# A nanobody against a four helix bundle protein from Ignavibacteriota

Target, a four helix bundle protein from Ignavibacteriota: MPLIKSFEELDIWKRGRLLCTTVYRASRRDLFVRDFALRDQLRRAVLSVPLNIAEGFGRRSKREFRRFLLIAHGSLAEVQTCLYIALDLQHFEQEEFKMLYDESEELSRMISGLVSRLEA

Starting nanobody, numbered sequentially along the chain: QVQLQESGGGSVQAGGSLKLSCAASGRTFDIPLMGWFRQAPGQDREFVATIYRGGYTKYADSVKGRFTISRDNAKNTGYLQMNSLKPEDTAVYYCAAGPYLDDILSGKAPYWGQGTQVTVSS

Predicted structure:
Amino acid sequence: MPLIKSFEELDIWKRGRLLCTTVYRASRRDLFVRDFALRDQLRRAVLSVPLNIAEGFGRRSKREFRRFLLIAHGSLAEVQTCLYIALDLQHFEQEEFKMLYDESEELSRMISGLVSRLEA
Amino acid sequence: QVQLQESGGGSVQAGGSLKLSCAASGRTFDIPLMGWFRQAPGQDREFVATIYRGGYTKYADSVKGRFTISRDNAKNTGYLQMNSLKPEDTAVYYCAAGPYLDDILSGKAPYWGQGTQVTVSS
């Protein structure tokens, strides 16, 4: 693997950024945007993902990077939970839920793989 | 920067089959959705099908059961298998791609191919 020089080069960060914008667009629909508590919780959880990836990378320590990746991983579980609740409240159609959930799950697996490789 | 190139169009008799391909090049890492639209002469461009990189699909009602969308993520290539073709399927077929489902479904995708003609004769 080439040496990674910035957090923008990380695939997990790029995926996290895209997940954020996708979730924000999906949560703008009429009824969902008015469900302030759920909307805000989902948006905070998804933003936490790329933010923690970037912060962990900037700490210049494998141990610290791993720690922040685990925080990002936990935030994806929060995202997934909010996605289920949004589906139950009919804020999503089944197909949109499936797309968002699958993307979050793949990102979760990518982060877990990197955490394992960073064994501190 | 993403470029899309369709291939596989042509002429076929009603009841026949064709398989369209759409090869994506450039900055394709963040293009999770590929799809197909079609435009018959004098008609608006209409949604045909889309596929998410995770495999989830959506089809227009007019093609369900006859068309199958698929993709090879390693080759950045999408496919549309068109079976049981009807004269009404005659159109220019366009590949579309982008990051957001709502943009794809509404025909506002950021990336489009040049189109490939499909002609179905009775």

All structures here are computed rather than measured, so every effect on binding is a prediction.

## Position 56 and the CDR1 loop

The first candidate carries Y56W, and in simulations of the complex it is predicted to bind about as favorably as the starting design, which is the initial reference. In the binder's CDR2, Tyr56 rests against the target's Glu95. Tryptophan keeps that contact and extends to the target's Met99. A larger ring suits a methionine side chain, but the added contact brings no clear gain, and the reference is unchanged.

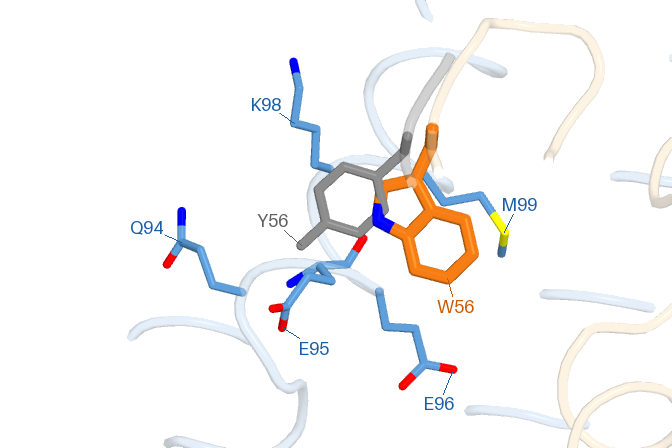
Y56W beside the target's Glu95, Lys98 and Met99, with the old side chain in gray, the new one in orange and target residues in blue. Throughout, dashed lines are the polar contacts of just the one model drawn; the description keeps to bonds found in a majority of the models.

Candidate F29Y/D30L/P32I/Y56W has a higher predicted affinity than the reference. In CDR1, Phe29 lies against the target's Asp11, Lys14 and Arg15, whereas Tyr29 touches only Lys14. Asp30 has no steady partner, but its replacement, Leu30, reaches the target's Leu18. Ile32 keeps the contact that proline makes with Leu18 and adds the target's Glu103. Trp56 lies on the target's Glu95 and Met99 and forms a hydrogen bond with the backbone of Glu95.

Unmutated binder residues adjust as well. Pro99 meets the target's Leu18, and Tyr52 gains contact with the target's Asp102 and a hydrogen bond to the Met99 backbone, while Arg53 stops packing against the target's Arg15. Better hydrophobic coverage of Leu18 is a plausible source of the gain. Since Y56W alone is neutral, the CDR1 mutations probably contribute, though none can be singled out. All four mutations are carried forward in the new reference.

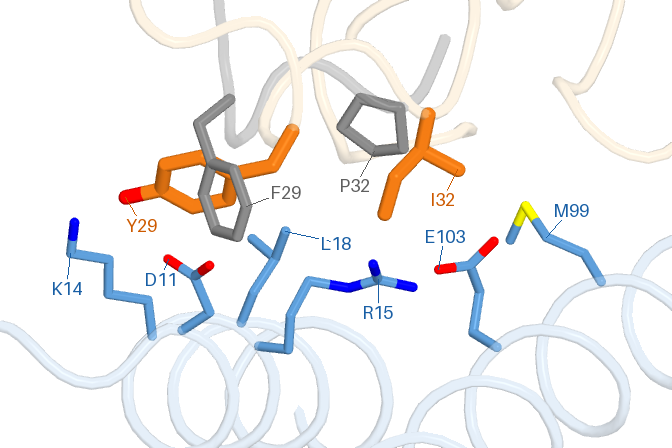
F29Y and P32I with the target's Asp11, Lys14, Arg15, Leu18, Met99 and Glu103.

## Side chains of CDR3 and CDR2

With mutation S106G, predicted binding is preserved. Neither serine nor glycine at this CDR3 position makes steady contact with the target, which probably explains why losing the hydroxyl and loosening the backbone matter so little. The reference keeps Ser106.

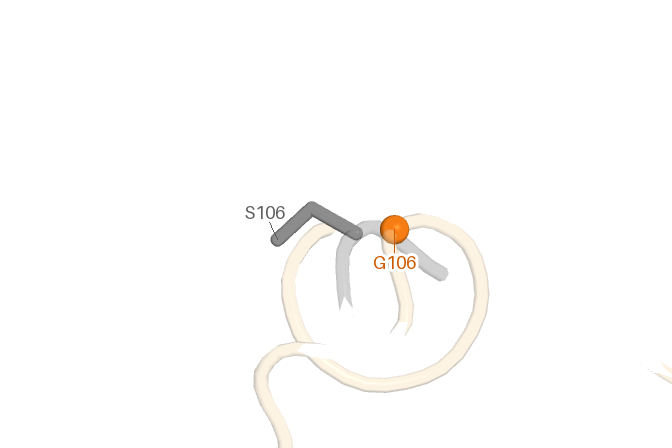
S106G, with no target residue close enough to be drawn.

Under W56K, the interface is expected to become far weaker. The model finds no reliable placement for the binder, so the lysine's contacts are unknown. A positive charge might seem a good match for the target's Glu95, but the target's Lys98 is also close, and a flexible chain cannot offer the broad face that tryptophan lays on Glu95 and Met99. Either factor could contribute, and Trp56 stays.

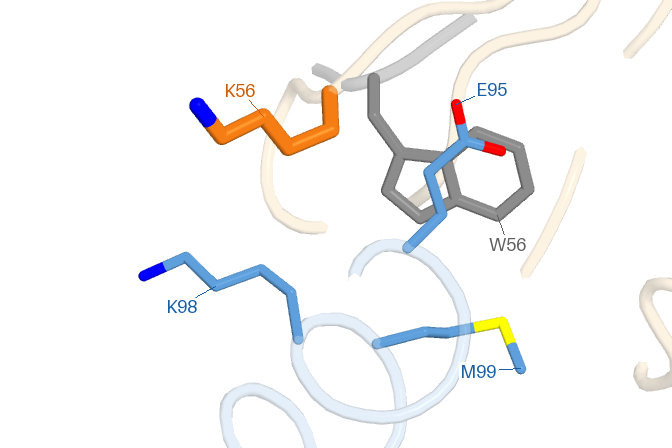
W56K near the target's Glu95, Lys98 and Met99.

The computed verdict on P99F is greatly reduced binding. In the reference, Pro99 of CDR3 sits against the target's Leu18; with phenylalanine, the complex has no dependable structure. Although an aromatic ring can pair well with leucine, it may be too bulky here, or the loop may need the backbone restraint that proline provides. The mutation is set aside.

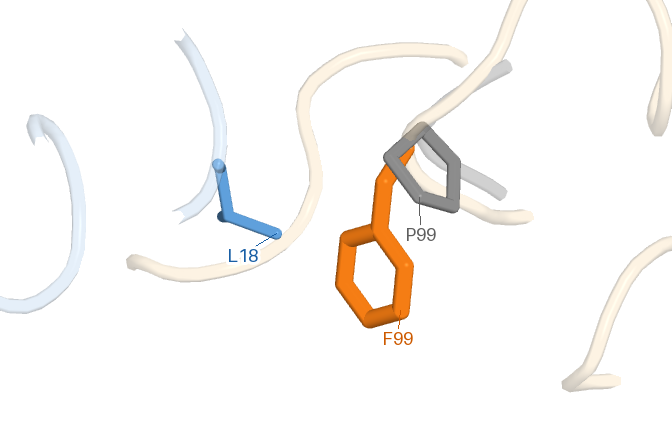
P99F beside the target's Leu18.

Given Y29R/Y52Q/R53K/P99L, predicted binding drops sharply, and the binder's position becomes too uncertain to assign contacts. The mutations replace the binder's Tyr29 on the target's Lys14, Tyr52 across the target's Met99, Asp102 and Glu103, Arg53 in its salt bridge with Glu103, and Pro99 on the target's Leu18. Arginine at 29 could be repelled by Lys14, and proline is again lost, but the effects cannot be separated. None is kept.

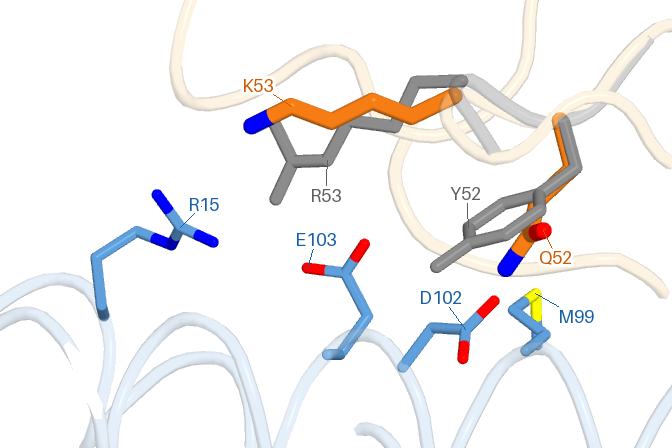
Y52Q and R53K, laid onto the earlier design's pose, with the target's Arg15, Met99, Asp102 and Glu103.

The W56A candidate is predicted to bind less favorably than the reference. Alanine touches only the target's Lys98, giving up the tryptophan's packing on Glu95 and Met99 and its backbone hydrogen bond. Elsewhere, the binder's Leu101 picks up the target's Glu96, while Leu30 leaves Leu18. With tyrosine and tryptophan comparable, and alanine and lysine both poorer, position 56 appears to need an aromatic surface. The reference retains Trp56.

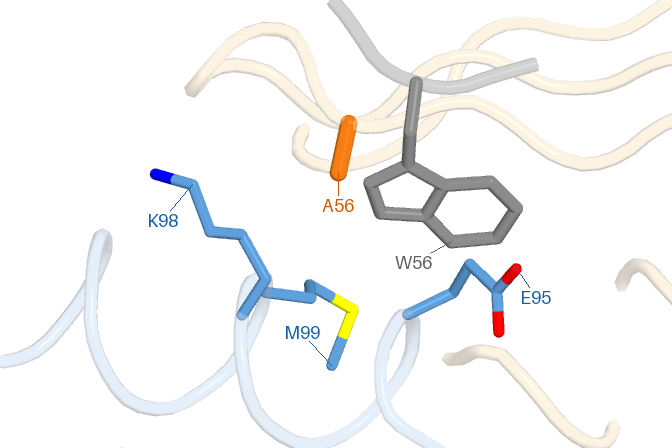
W56A with the target's Glu95, Lys98 and Met99.

## The CDR3 contact with Leu18 to Arg25 and the neighboring loops

Candidate Y100F has a lower predicted affinity than the reference. The binder's Tyr100 lies across the target's Thr21, Thr22 and Arg25 and forms a hydrogen bond with Thr21. Phenylalanine retains the packing and even adds the target's Leu18, but the hydrogen bond disappears, as does the one between the binder's Tyr52 and the target's Met99 backbone. Because the two side chains differ only by a hydroxyl, the result suggests that this polar patch rewards a hydrogen-bonding group more than extra nonpolar contact. Tyr100 is retained.

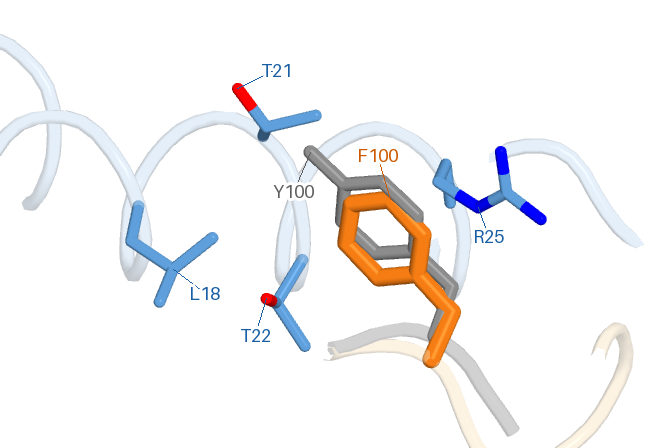
Y100F against the target's Leu18, Thr21, Thr22 and Arg25.

With P99W, computed binding is severely diminished. The compact contact between proline and the target's Leu18 gives way to a model with no trustworthy binding mode. Tryptophan is larger still than phenylalanine and likewise lacks proline's backbone ring, so crowding and altered loop shape both remain possible causes. The reference is unchanged.

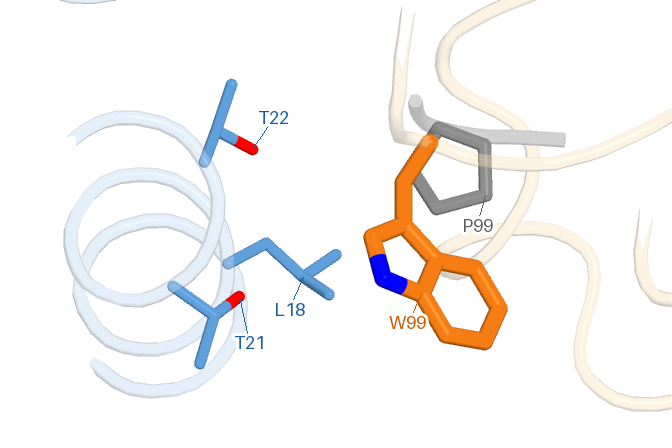
P99W near the target's Leu18, Thr21 and Thr22.

Under Y29F/L30I/Y52I/Y100W, the interface is predicted to weaken greatly, and the binder does not settle into a credible position. The CDR1 mutations are conservative, altering the residues that meet the target's Lys14 and Leu18. Isoleucine at 52 cannot reproduce the tyrosine's side-chain hydrogen bonding, and tryptophan at 100 swaps the hydroxyl near the target's Thr21 for a bigger ring. That last change fits the result for Y100F, but it is not isolated here. The whole set is dropped.

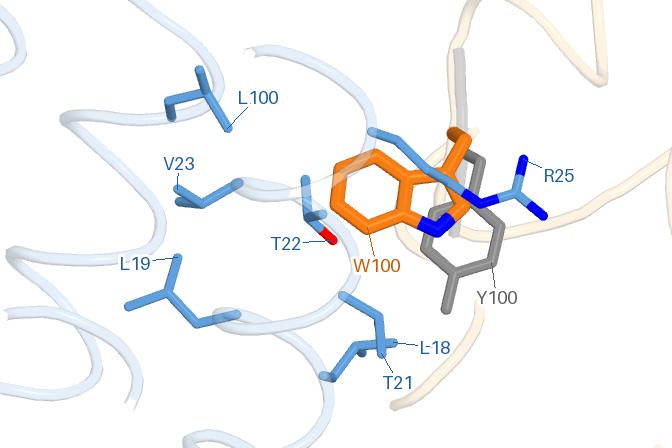
Y100W, laid onto the earlier design's pose, with target residues including Leu18, Thr21, Thr22 and Arg25.

For P99H, the modeled verdict is reduced binding. Histidine still touches the target's Leu18, although the binder's Leu30 no longer does. The penalty is milder than with phenylalanine or tryptophan, consistent with a smaller ring being easier to accommodate. Yet reaching Leu18 is evidently not enough, and proline's compact, nonpolar, rigid form seems to matter. Pro99 stays.

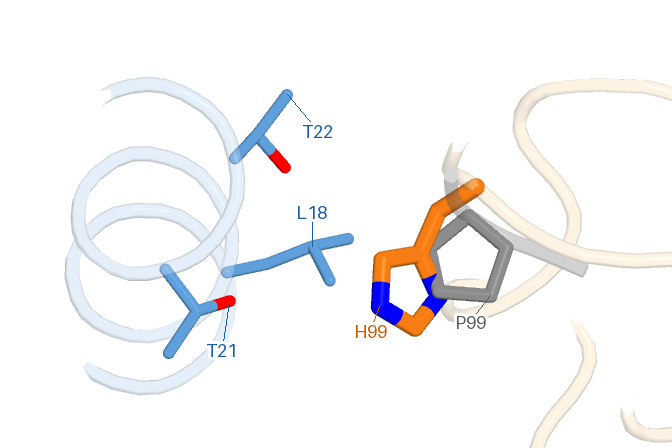
P99H with the target's Leu18, Thr21 and Thr22.

## CDR2 and the surface from Glu95 to Glu103

Predicted binding falls steeply given Y29S/L30S/Y52W/R53G, and no convincing complex emerges. The serines strip away the larger CDR1 side chains that meet the target's Lys14 and Leu18. Tryptophan adds bulk opposite the target's Met99, and glycine removes the charge that pairs with the target's Glu103. Any of these could be costly, and the reference takes none of them.

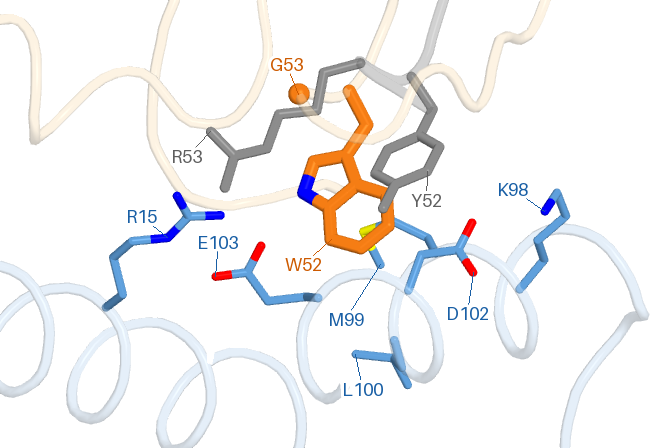
Y52W and R53G with target residues including Arg15, Met99, Asp102 and Glu103.

In simulations of the complex, the Y52S candidate is predicted to bind more favorably than the reference. The binder's Tyr52 packs against the target's Met99, Asp102 and Glu103, with hydrogen bonds to Glu103 and the Met99 backbone. Serine only grazes Met99, and the binder's Leu30 also loses its contact with the target's Leu18.

The contacts do not explain this gain. One possibility is that the tyrosine ring carries a cost in crowding or in shielding acidic groups from water. Glutamine, isoleucine and tryptophan appear here only alongside other mutations, so they cannot test that idea. A residue with many contacts can evidently still be worth replacing, and Ser52 enters the new reference.

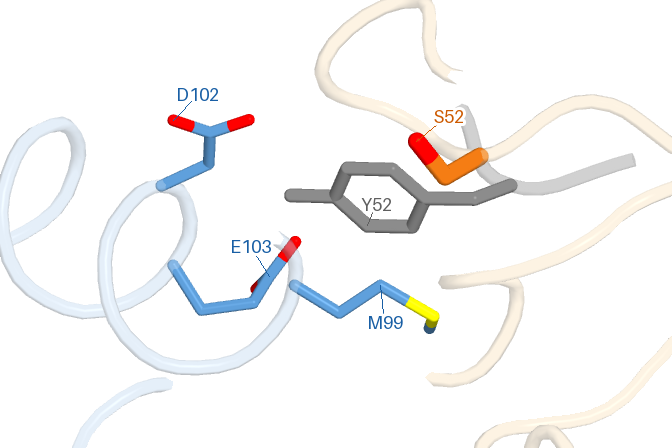
Y52S opposite the target's Met99, Asp102 and Glu103.

Candidate R53P has a far lower predicted affinity than this reference. The binder's Arg53 forms a salt bridge with the target's Glu103 and lies against the target's Arg15, despite their like charges. With proline, the binding geometry cannot be established with confidence. Proline cannot form the salt bridge and may also distort CDR2. The lysine and glycine substitutions here also occur in candidates that fare poorly, though never alone. Arg53 is kept.

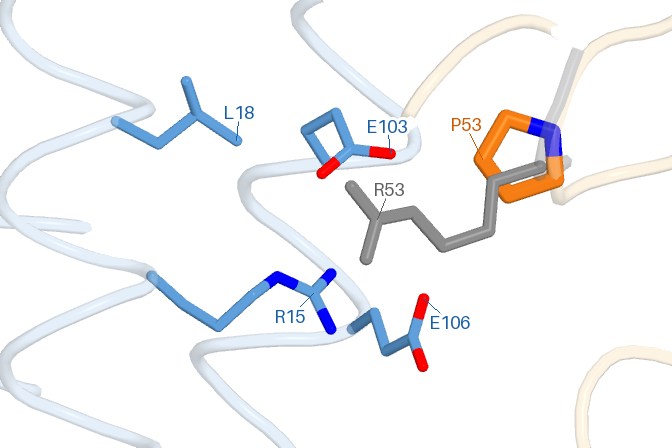
R53P, laid onto the earlier design's pose, with the target's Arg15, Leu18, Glu103 and Glu106.

With T50H, predicted binding is enhanced. Thr50 in CDR2 has no steady target contact, whereas the longer histidine forms a hydrogen bond with the target's Glu95. An imidazole donor suits a glutamate, and this new link probably contributes to the gain. So may the accompanying adjustments, in which the binder's Trp56 gains the target's Gln94 and Lys98, and its Leu101 reaches the target's Glu96. His50 is carried forward.

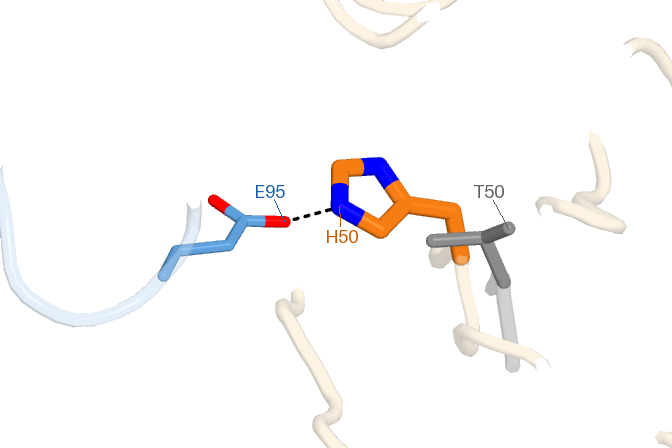
T50H beside the target's Glu95.

## The interface as a whole

The best design carries F29Y/D30L/P32I/T50H/Y52S/Y56W. It is predicted to bind far better than the starting nanobody, and its interface is modeled with confidence.

Final sequence: QVQLQESGGGSVQAGGSLKLSCAASGRTYLIILMGWFRQAPGQDREFVAHISRGGWTKYADSVKGRFTISRDNAKNTGYLQMNSLKPEDTAVYYCAAGPYLDDILSGKAPYWGQGTQVTVSS

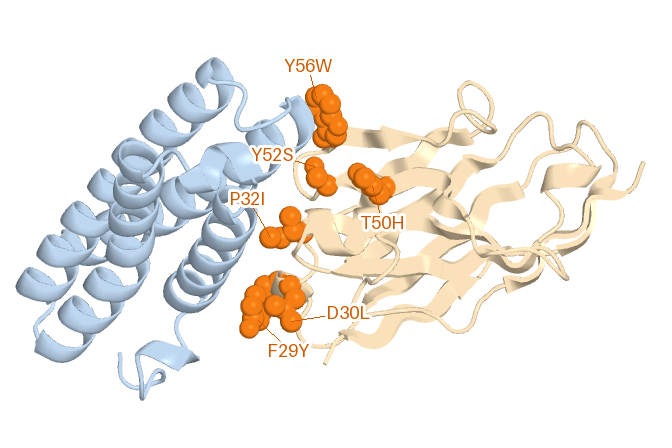
The final complex, with the target in pale blue, the binder in pale orange and side chains that differ from the start as orange spheres.

The predictions favor a binder that covers the target's hydrophobic Leu18 and Met99 and supplies polar partners around them. The binder's Ile32 spans both residues, Pro99 meets Leu18, and Leu33 and Leu101 meet Met99. The binder's Tyr29 lies along the target's Lys14 and Arg15, while Leu30 ends without a steady contact, leaving its own value uncertain.

Along the target's Thr21, Thr22 and Arg25, the models prefer tyrosine at binder position 100 for its ring and hydroxyl. The binder's Asp102 and Asp103 form salt bridges with Arg25, although no mutation tests them. Around the target's Glu95, the favored arrangement is a hydrogen-bonding histidine at binder position 50 and an aromatic residue at 56. Opposite the target's Glu103, it is arginine at 53 beside a small serine at 52.

The changes that the predictions argue against are aromatic rings in place of the binder's Pro99, alanine or lysine at 56, proline at 53, and removal of the Tyr100 hydroxyl.